Changes to a nanobody directed at a Planctomycetota leucine-rich repeat domain-containing protein

Target sequence: MAGRKTRELMVTGFVLAAIGLPGCGGPEPDAEAKKVAQWVLKAGGTLTVSGAQRRIQSPADLPSGEFAILTIDLSQRPVRDKDLTNLIGLKNLQRLGLYQTEITDKGLKYLSGLQSLTELELSYTSITDKGLAELVKLKNLQKVYLTGTAVTDEGIKKLKEALPSVTVIRL

Starting nanobody, numbered sequentially along the chain: QVQLVESGGGLVQAEGSLRLSCLVSGDIFSRGNLGWYRQAPGKQREFVARINPLAETLYADSVRGRFTISKDNSKKTLYLQMGSLQPEDTAVYYCRLIFRGEYWGQGTQVTVSS

Here is the predicted structure of the unmutated complex.
Amino acid sequence: MAGRKTRELMVTGFVLAAIGLPGCGGPEPDAEAKKVAQWVLKAGGTLTVSGAQRRIQSPADLPSGEFAILTIDLSQRPVRDKDLTNLIGLKNLQRLGLYQTEITDKGLKYLSGLQSLTELELSYTSITDKGLAELVKLKNLQKVYLTGTAVTDEGIKKLKEALPSVTVIRL
Amino acid sequence: QVQLVESGGGLVQAEGSLRLSCLVSGDIFSRGNLGWYRQAPGKQREFVARINPLAETLYADSVRGRFTISKDNSKKTLYLQMGSLQPEDTAVYYCRLIFRGEYWGQGTQVTVSS
């Protein structure tokens, strides 16, 4: 790591000089990344992080330094709505997998701050059209999977109107 | 019209077993995300178990290892095998089917005496 923060480089006016931008020095680390990663792994999930080439399946695989969390997969784990409070504050999360979990519309409120999120897997959860209203806050969302949920054609139409670039997968 | 009818509830002593059934009318059974929920008096309805069209299962922590969800597509019937029952399992148990919407049964009472 170059040892300089993105904010310092931004102040000097040549932002790409050392670190801190995607594609050049990687994303800014998440402040509570290790704590969140340990929770994900304890729940039986997996994740990907900056600075690691392989998917993280155990705590021993985590980088020793600071990192950003890029993807989380909690599919088929007994994750409840309140457990999603662990994700609050993540700035770099691009993909979140909640396939076949206990998540309901109430849990989706905790995802509203995940502004880097582009892909969300909610298939075989109890999501309804009410929960889709929370997803409109995710301005970078590109793909959402809703197979086997209680969403309707009307709910999906409203979601696409609010997020015109989103692709909805409901088989 | 899709209808769900639960059966198999009743009174059972602690540590006993009970098998609930949910008969589903209509032809969406095999494509549905199917589940059991329960509601004790004065409490909110809570998740118990779910089985999806790929036969993948999910259990609440409170029932894992004691309850088994299963289904028979040919009979359009969802099952819940409940073992090692405790008084805390006393509730009305509801069957749920999710397929482009949701459908609920009217419930069956399970009472576990100490």

All structures and binding effects described here were predicted by computation, not measured.

The first mutant was L54F/L58V. In CDR2 of the binder, Leu54 grazed target Tyr99, while Leu58 packed against target Gln100, Thr101 and Glu102. With these changes, predicted affinity fell sharply. No reliable complex emerged, possibly because the shorter valine could not reach across that stretch of loop. The starting design remained the running best.

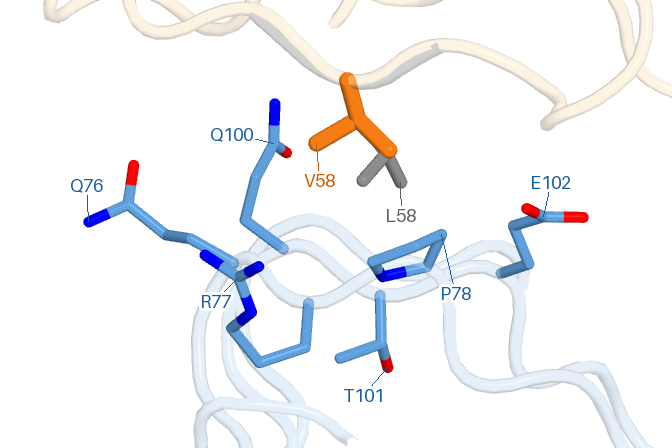
L58V overlaid on the earlier pose near target Gln100, Thr101 and Glu102, with the old side chain gray, the new one orange and target residues blue. The close-ups each come from a single predicted structure, whose polar contacts are dashed; a bond that most other predictions lack is treated as absent in the text.

E56Y/I98W replaced binder Glu56, which hydrogen-bonded to target Tyr99 and, through its backbone, Gln100, and CDR3 Ile98, which rested on target Thr149 and Ala150. When the pair was introduced, modelled binding declined steeply. The binding mode was uncertain; either aromatic ring may have crowded its site.

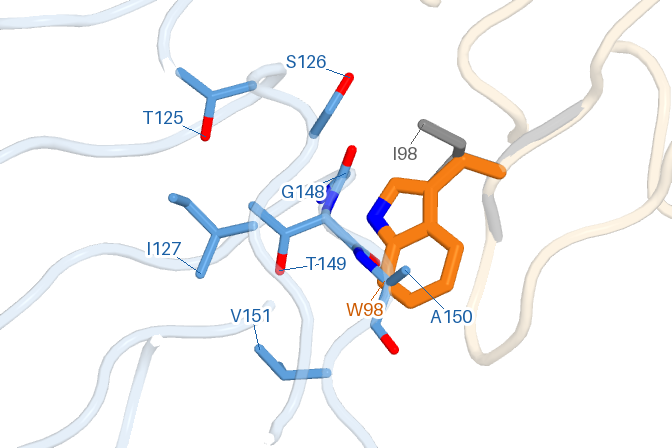
I98W overlaid on the earlier pose beside target Thr149 and Ala150.

N33T/T57I altered CDR1 Asn33, which packed on target Tyr124 and hydrogen-bonded to its backbone, and CDR2 Thr57, which brushed target Gln100. Predicted binding was severely impaired. Binder Thr33 only skimmed target Tyr124 and Gly148, Ile57 added nothing, and Leu58 lost its packing on target Gln100. Threonine was probably too short to reach the backbone.

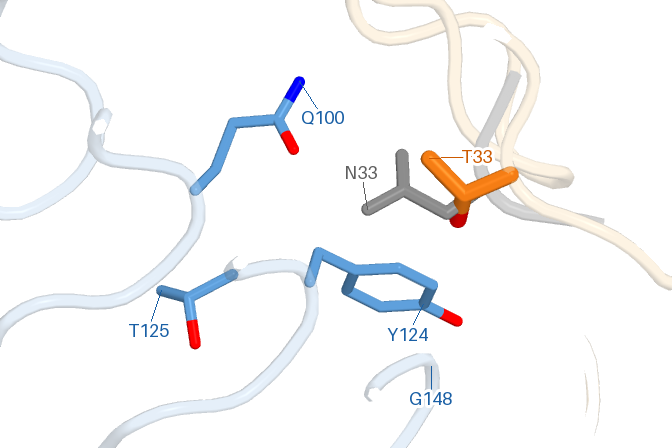
N33T beside target Tyr124 and Gly148.

N33L/G101A changed the same asparagine along with CDR3 Gly101, which lightly touched target Thr149, Ala150 and Val151. Applied to the running best, it strongly disfavored binding in the model. Binder Leu33 still packed on target Tyr124, but its nonpolar side chain could not hydrogen-bond, a plausible cost. Binder Asn52 gained a bond to target Gln100, while framework Tyr37 lost one to target Ser126.

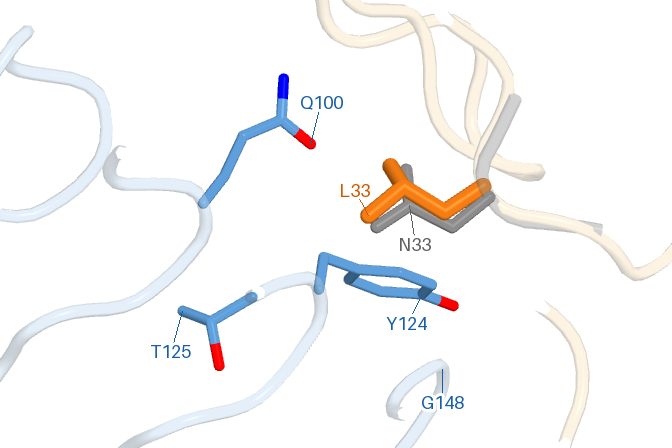
N33L beside target Tyr124 and Gly148.

R50F/R96N removed two binder arginines: CDR2 Arg50, hydrogen-bonded to the backbone of target Thr101 and Tyr124, and CDR3 Arg96, hydrogen-bonded to target Ser126. It was predicted to be a major setback. The nanobody could not be placed with confidence. A rigid ring may have suited the polar site at 50 poorly, or asparagine may have fallen short of the serine.

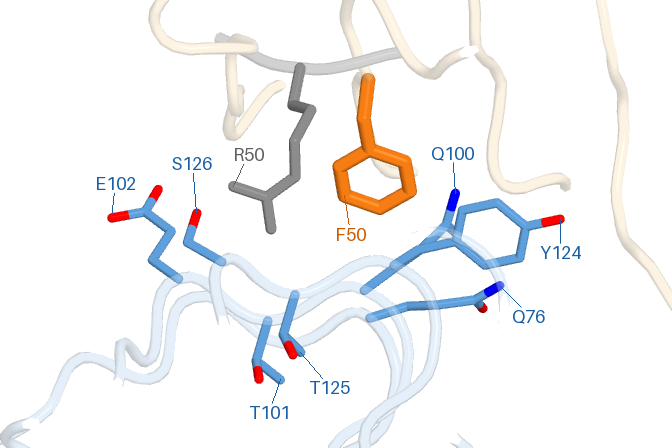
R50F near target Thr101, Glu102 and Tyr124.

N52E/I98L changed CDR2 Asn52, which lay against target Gln100 and Tyr124, and Ile98, the binder's contact with target Thr149 and Ala150. With both in place, expected affinity dropped greatly. No dependable pose was found, so the effect of the added charge could not be separated from that of the altered branching.

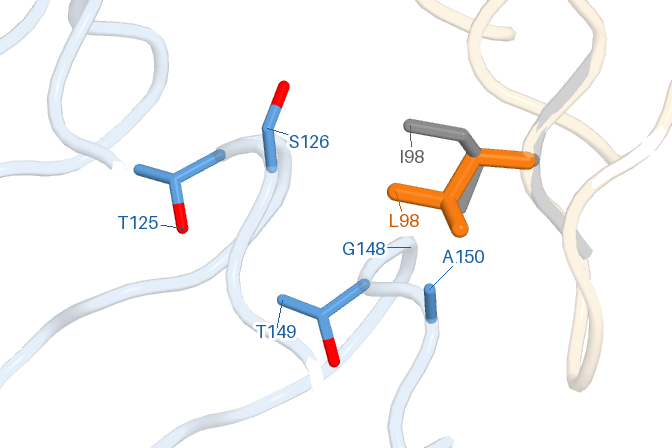
I98L overlaid on the earlier pose beside target Thr149 and Ala150.

R50M/R100D replaced the backbone-bonding binder Arg50 and CDR3 Arg100, which sat near the like charge of target Arg170. On its introduction, computed binding declined markedly. Binder Met50 packed on target Gln100 without the backbone bonds, Asp100 found no stable partner, and Leu58 lost its packing on target Glu102. Any relief of charge repulsion was apparently outweighed.

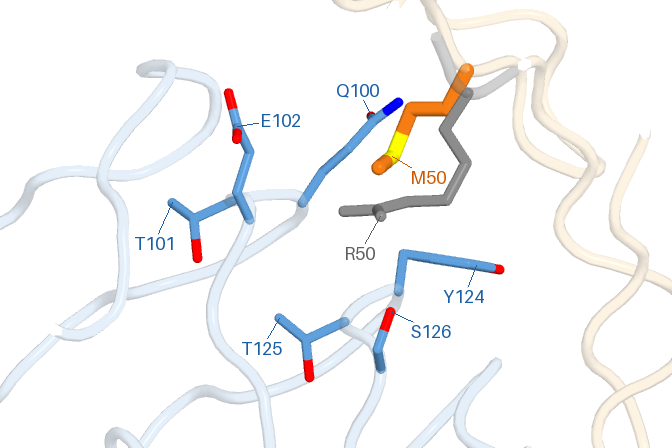
R50M near target Gln100, Thr101 and Tyr124.

N52I/R96L put hydrophobic side chains in place of binder Asn52, against target Gln100 and Tyr124, and binder Arg96, bonded to target Ser126. Modelled binding was greatly impaired. No trustworthy complex resulted, perhaps because neither replacement could hydrogen-bond to these polar neighbors.

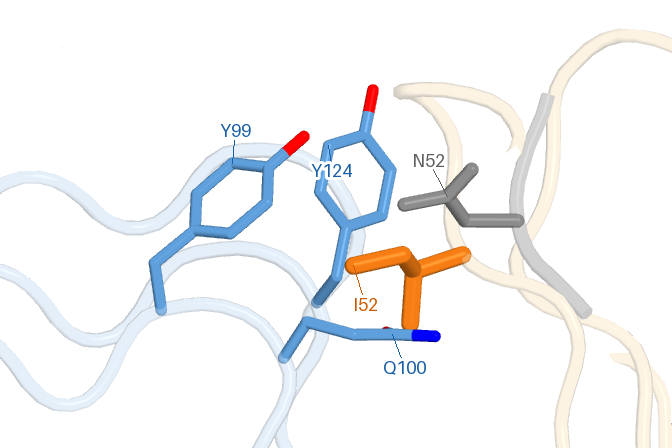
N52I overlaid on the earlier pose near target Tyr99, Gln100 and Tyr124.

N33Q/E56N lengthened binder Asn33, on target Tyr124, and shortened and neutralized Glu56, which contacted target Gln76, Tyr99 and Gln100. Together the changes heavily disfavored predicted binding. The pose was unresolved. An amide at 56 may have been a poorer hydrogen-bond acceptor than the carboxylate, although neither change was tested alone.

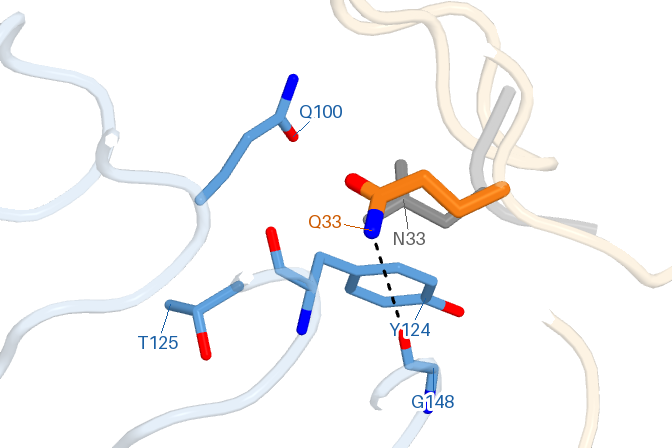
N33Q near target Tyr124, Thr125 and Gly148.

P53N/L54Q changed neighboring CDR2 residues: Pro53, packed on target Tyr124, and Leu54, at the edge of target Tyr99. The model rated it a setback. Binder Asn53 kept the packing and added a hydrogen bond to target Tyr124, while Gln54 grazed both tyrosines. These contacts did not explain the decline; losing proline may have loosened the loop.

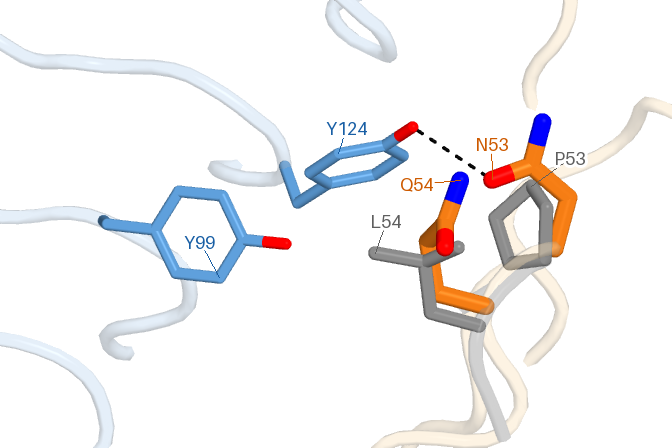
P53N/L54Q beside target Tyr99 and Tyr124.

R50S/Y59L shortened binder Arg50, bonded to the backbone of target Thr101 and Tyr124, and replaced CDR2 Tyr59, which brushed target Pro78 and Glu102. With these changes, predicted affinity rose, and the mutant became the running best. Binder Ser50 gave up the backbone bonds, and Leu59 remained peripheral. Elsewhere, binder Asn52 bonded to target Gln100, Asp61 packed on target Pro78, and Leu58 traded target Glu102 for Arg77. Removing bulk may have let the nanobody settle differently, so the arginine's bonds appeared dispensable.

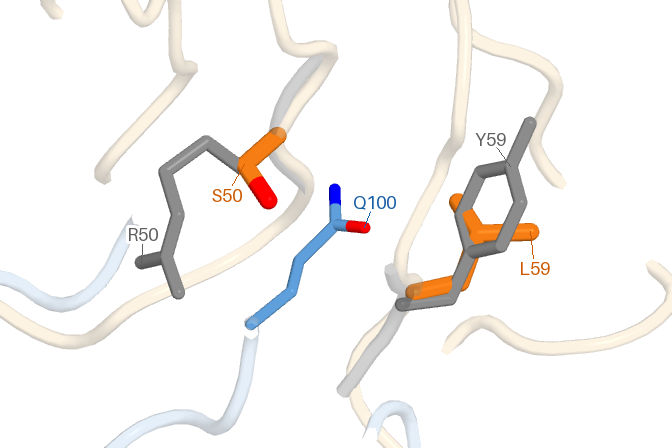
R50S/Y59L near target Gln100, with the old binder overlaid on the new pose.

S50K/E102L changed binder Ser50, in light contact with target Gln100, and the binder's own Glu102 in CDR3, which grazed target Ala150. When it was introduced into the running best, modelled binding improved, and both changes were carried forward. Binder Lys50 packed on target Gln100, restored both backbone bonds and formed a salt bridge with target Glu102, whereas binder Leu102 had no lasting contact. The slender, flexible lysine was the likelier contributor, though its effect was not isolated.

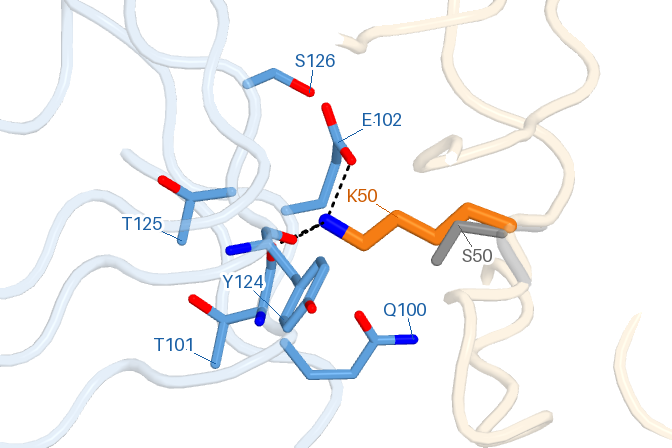
S50K near target Gln100, Thr101, Glu102 and Tyr124.

L54E/L58Y replaced binder Leu54, which skimmed target Tyr99, and Leu58, now seated on target Pro78, Thr101 and Glu102. Computed binding was badly impaired, and no credible pose remained. Mutants with a smaller and a larger residue at 58 had both lost ground, suggesting a close fit for leucine, but each also changed position 54.

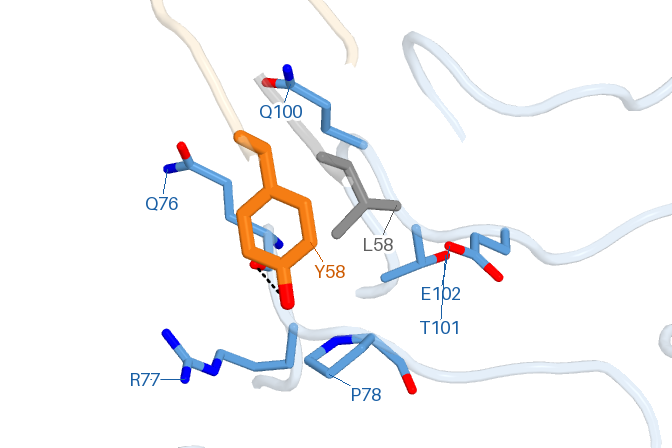
L58Y near target Pro78, Thr101 and Glu102.

R100V/L102R exchanged binder Arg100, now only brushing target Arg170, and Leu102, which had no consistent partner. Applied to the running best, it strongly disfavored predicted binding. The complex was poorly defined, and the sparse earlier contacts offered no explanation.

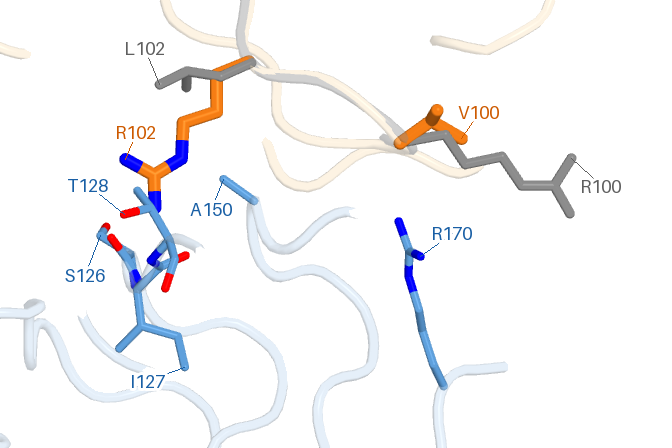
R100V/L102R overlaid on the earlier pose near target Ala150 and Arg170.

K50H/R100K changed binder Lys50, with its backbone bonds and salt bridge to target Glu102, and Arg100, at the margin of target Arg170. It was expected to be a large setback. Binder His50 merely grazed target Gln100, Thr101 and Tyr124, and Lys100 held no contact. Histidine, shorter and mostly uncharged, probably added bulk without replacing lysine's interactions.

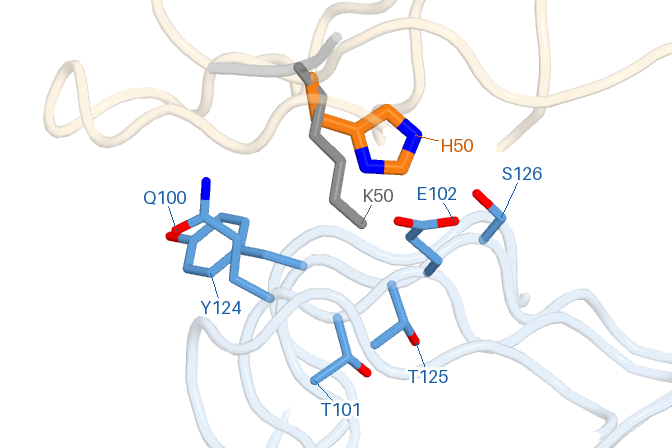
K50H near target Gln100, Thr101, Glu102 and Tyr124.

N33Q/E56D changed binder Asn33, which now packed on target Tyr124 and bonded to the Gly148 backbone, and Glu56, which contacted target Gln76, Tyr99 and Gln100. With this pair, predicted affinity rose, and both changes were kept. Binder Gln33 added a bond to the backbone of target Thr125, and Asp56 retained its hydrogen bonds while also packing on target Gln100. The contrast with N33Q/E56N suggested that the charge at 56 mattered, although the background had also changed.

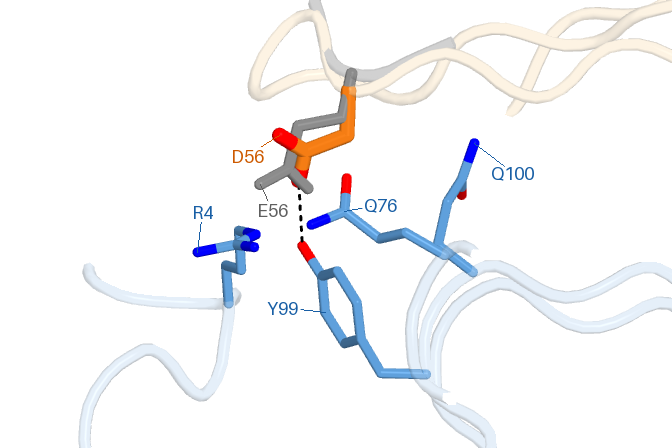
E56D near target Gln76, Tyr99 and Gln100.

The overall best design carried N33Q/R50K/E56D/Y59L/E102L. It had a confidently modelled interface and was predicted to bind far better than the starting nanobody.

Final sequence: QVQLVESGGGLVQAEGSLRLSCLVSGDIFSRGQLGWYRQAPGKQREFVAKINPLADTLLADSVRGRFTISKDNSKKTLYLQMGSLQPEDTAVYYCRLIFRGLYWGQGTQVTVSS

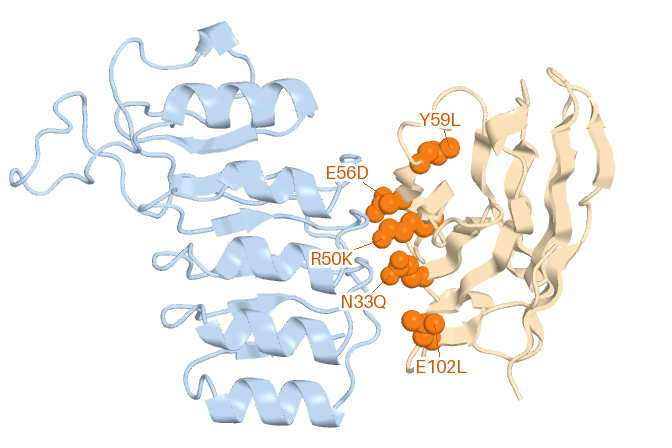
The final complex, with the target pale blue, the binder pale orange and the side chains that differ from the start as orange spheres.

Overall, the predictions favored polar side chains able to reach the target's loops. These were glutamine at binder position 33 for the backbone of target Thr125 and Gly148, lysine at 50 for target Glu102 and the nearby backbone, and asparagine at 52 with a short acid at 56 for target Tyr99 and Gln100. Binder Tyr37 and Arg96 bonded to target Ser126. Packing came from binder Pro53 on target Tyr124, Phe47 on target Glu102, Leu58 across target Arg77, Pro78, Thr101 and Glu102, and Ile98 on target Thr149 and Ala150.

The predictions disfavored mutants with rings at binder positions 50, 56, 58 or 98, or with hydrophobic replacements at 33, 50, 52 or 96. No mutant replacing binder Arg100 helped, despite its proximity to target Arg170. Because all changes were made in pairs, these preferences at single positions remained inferences.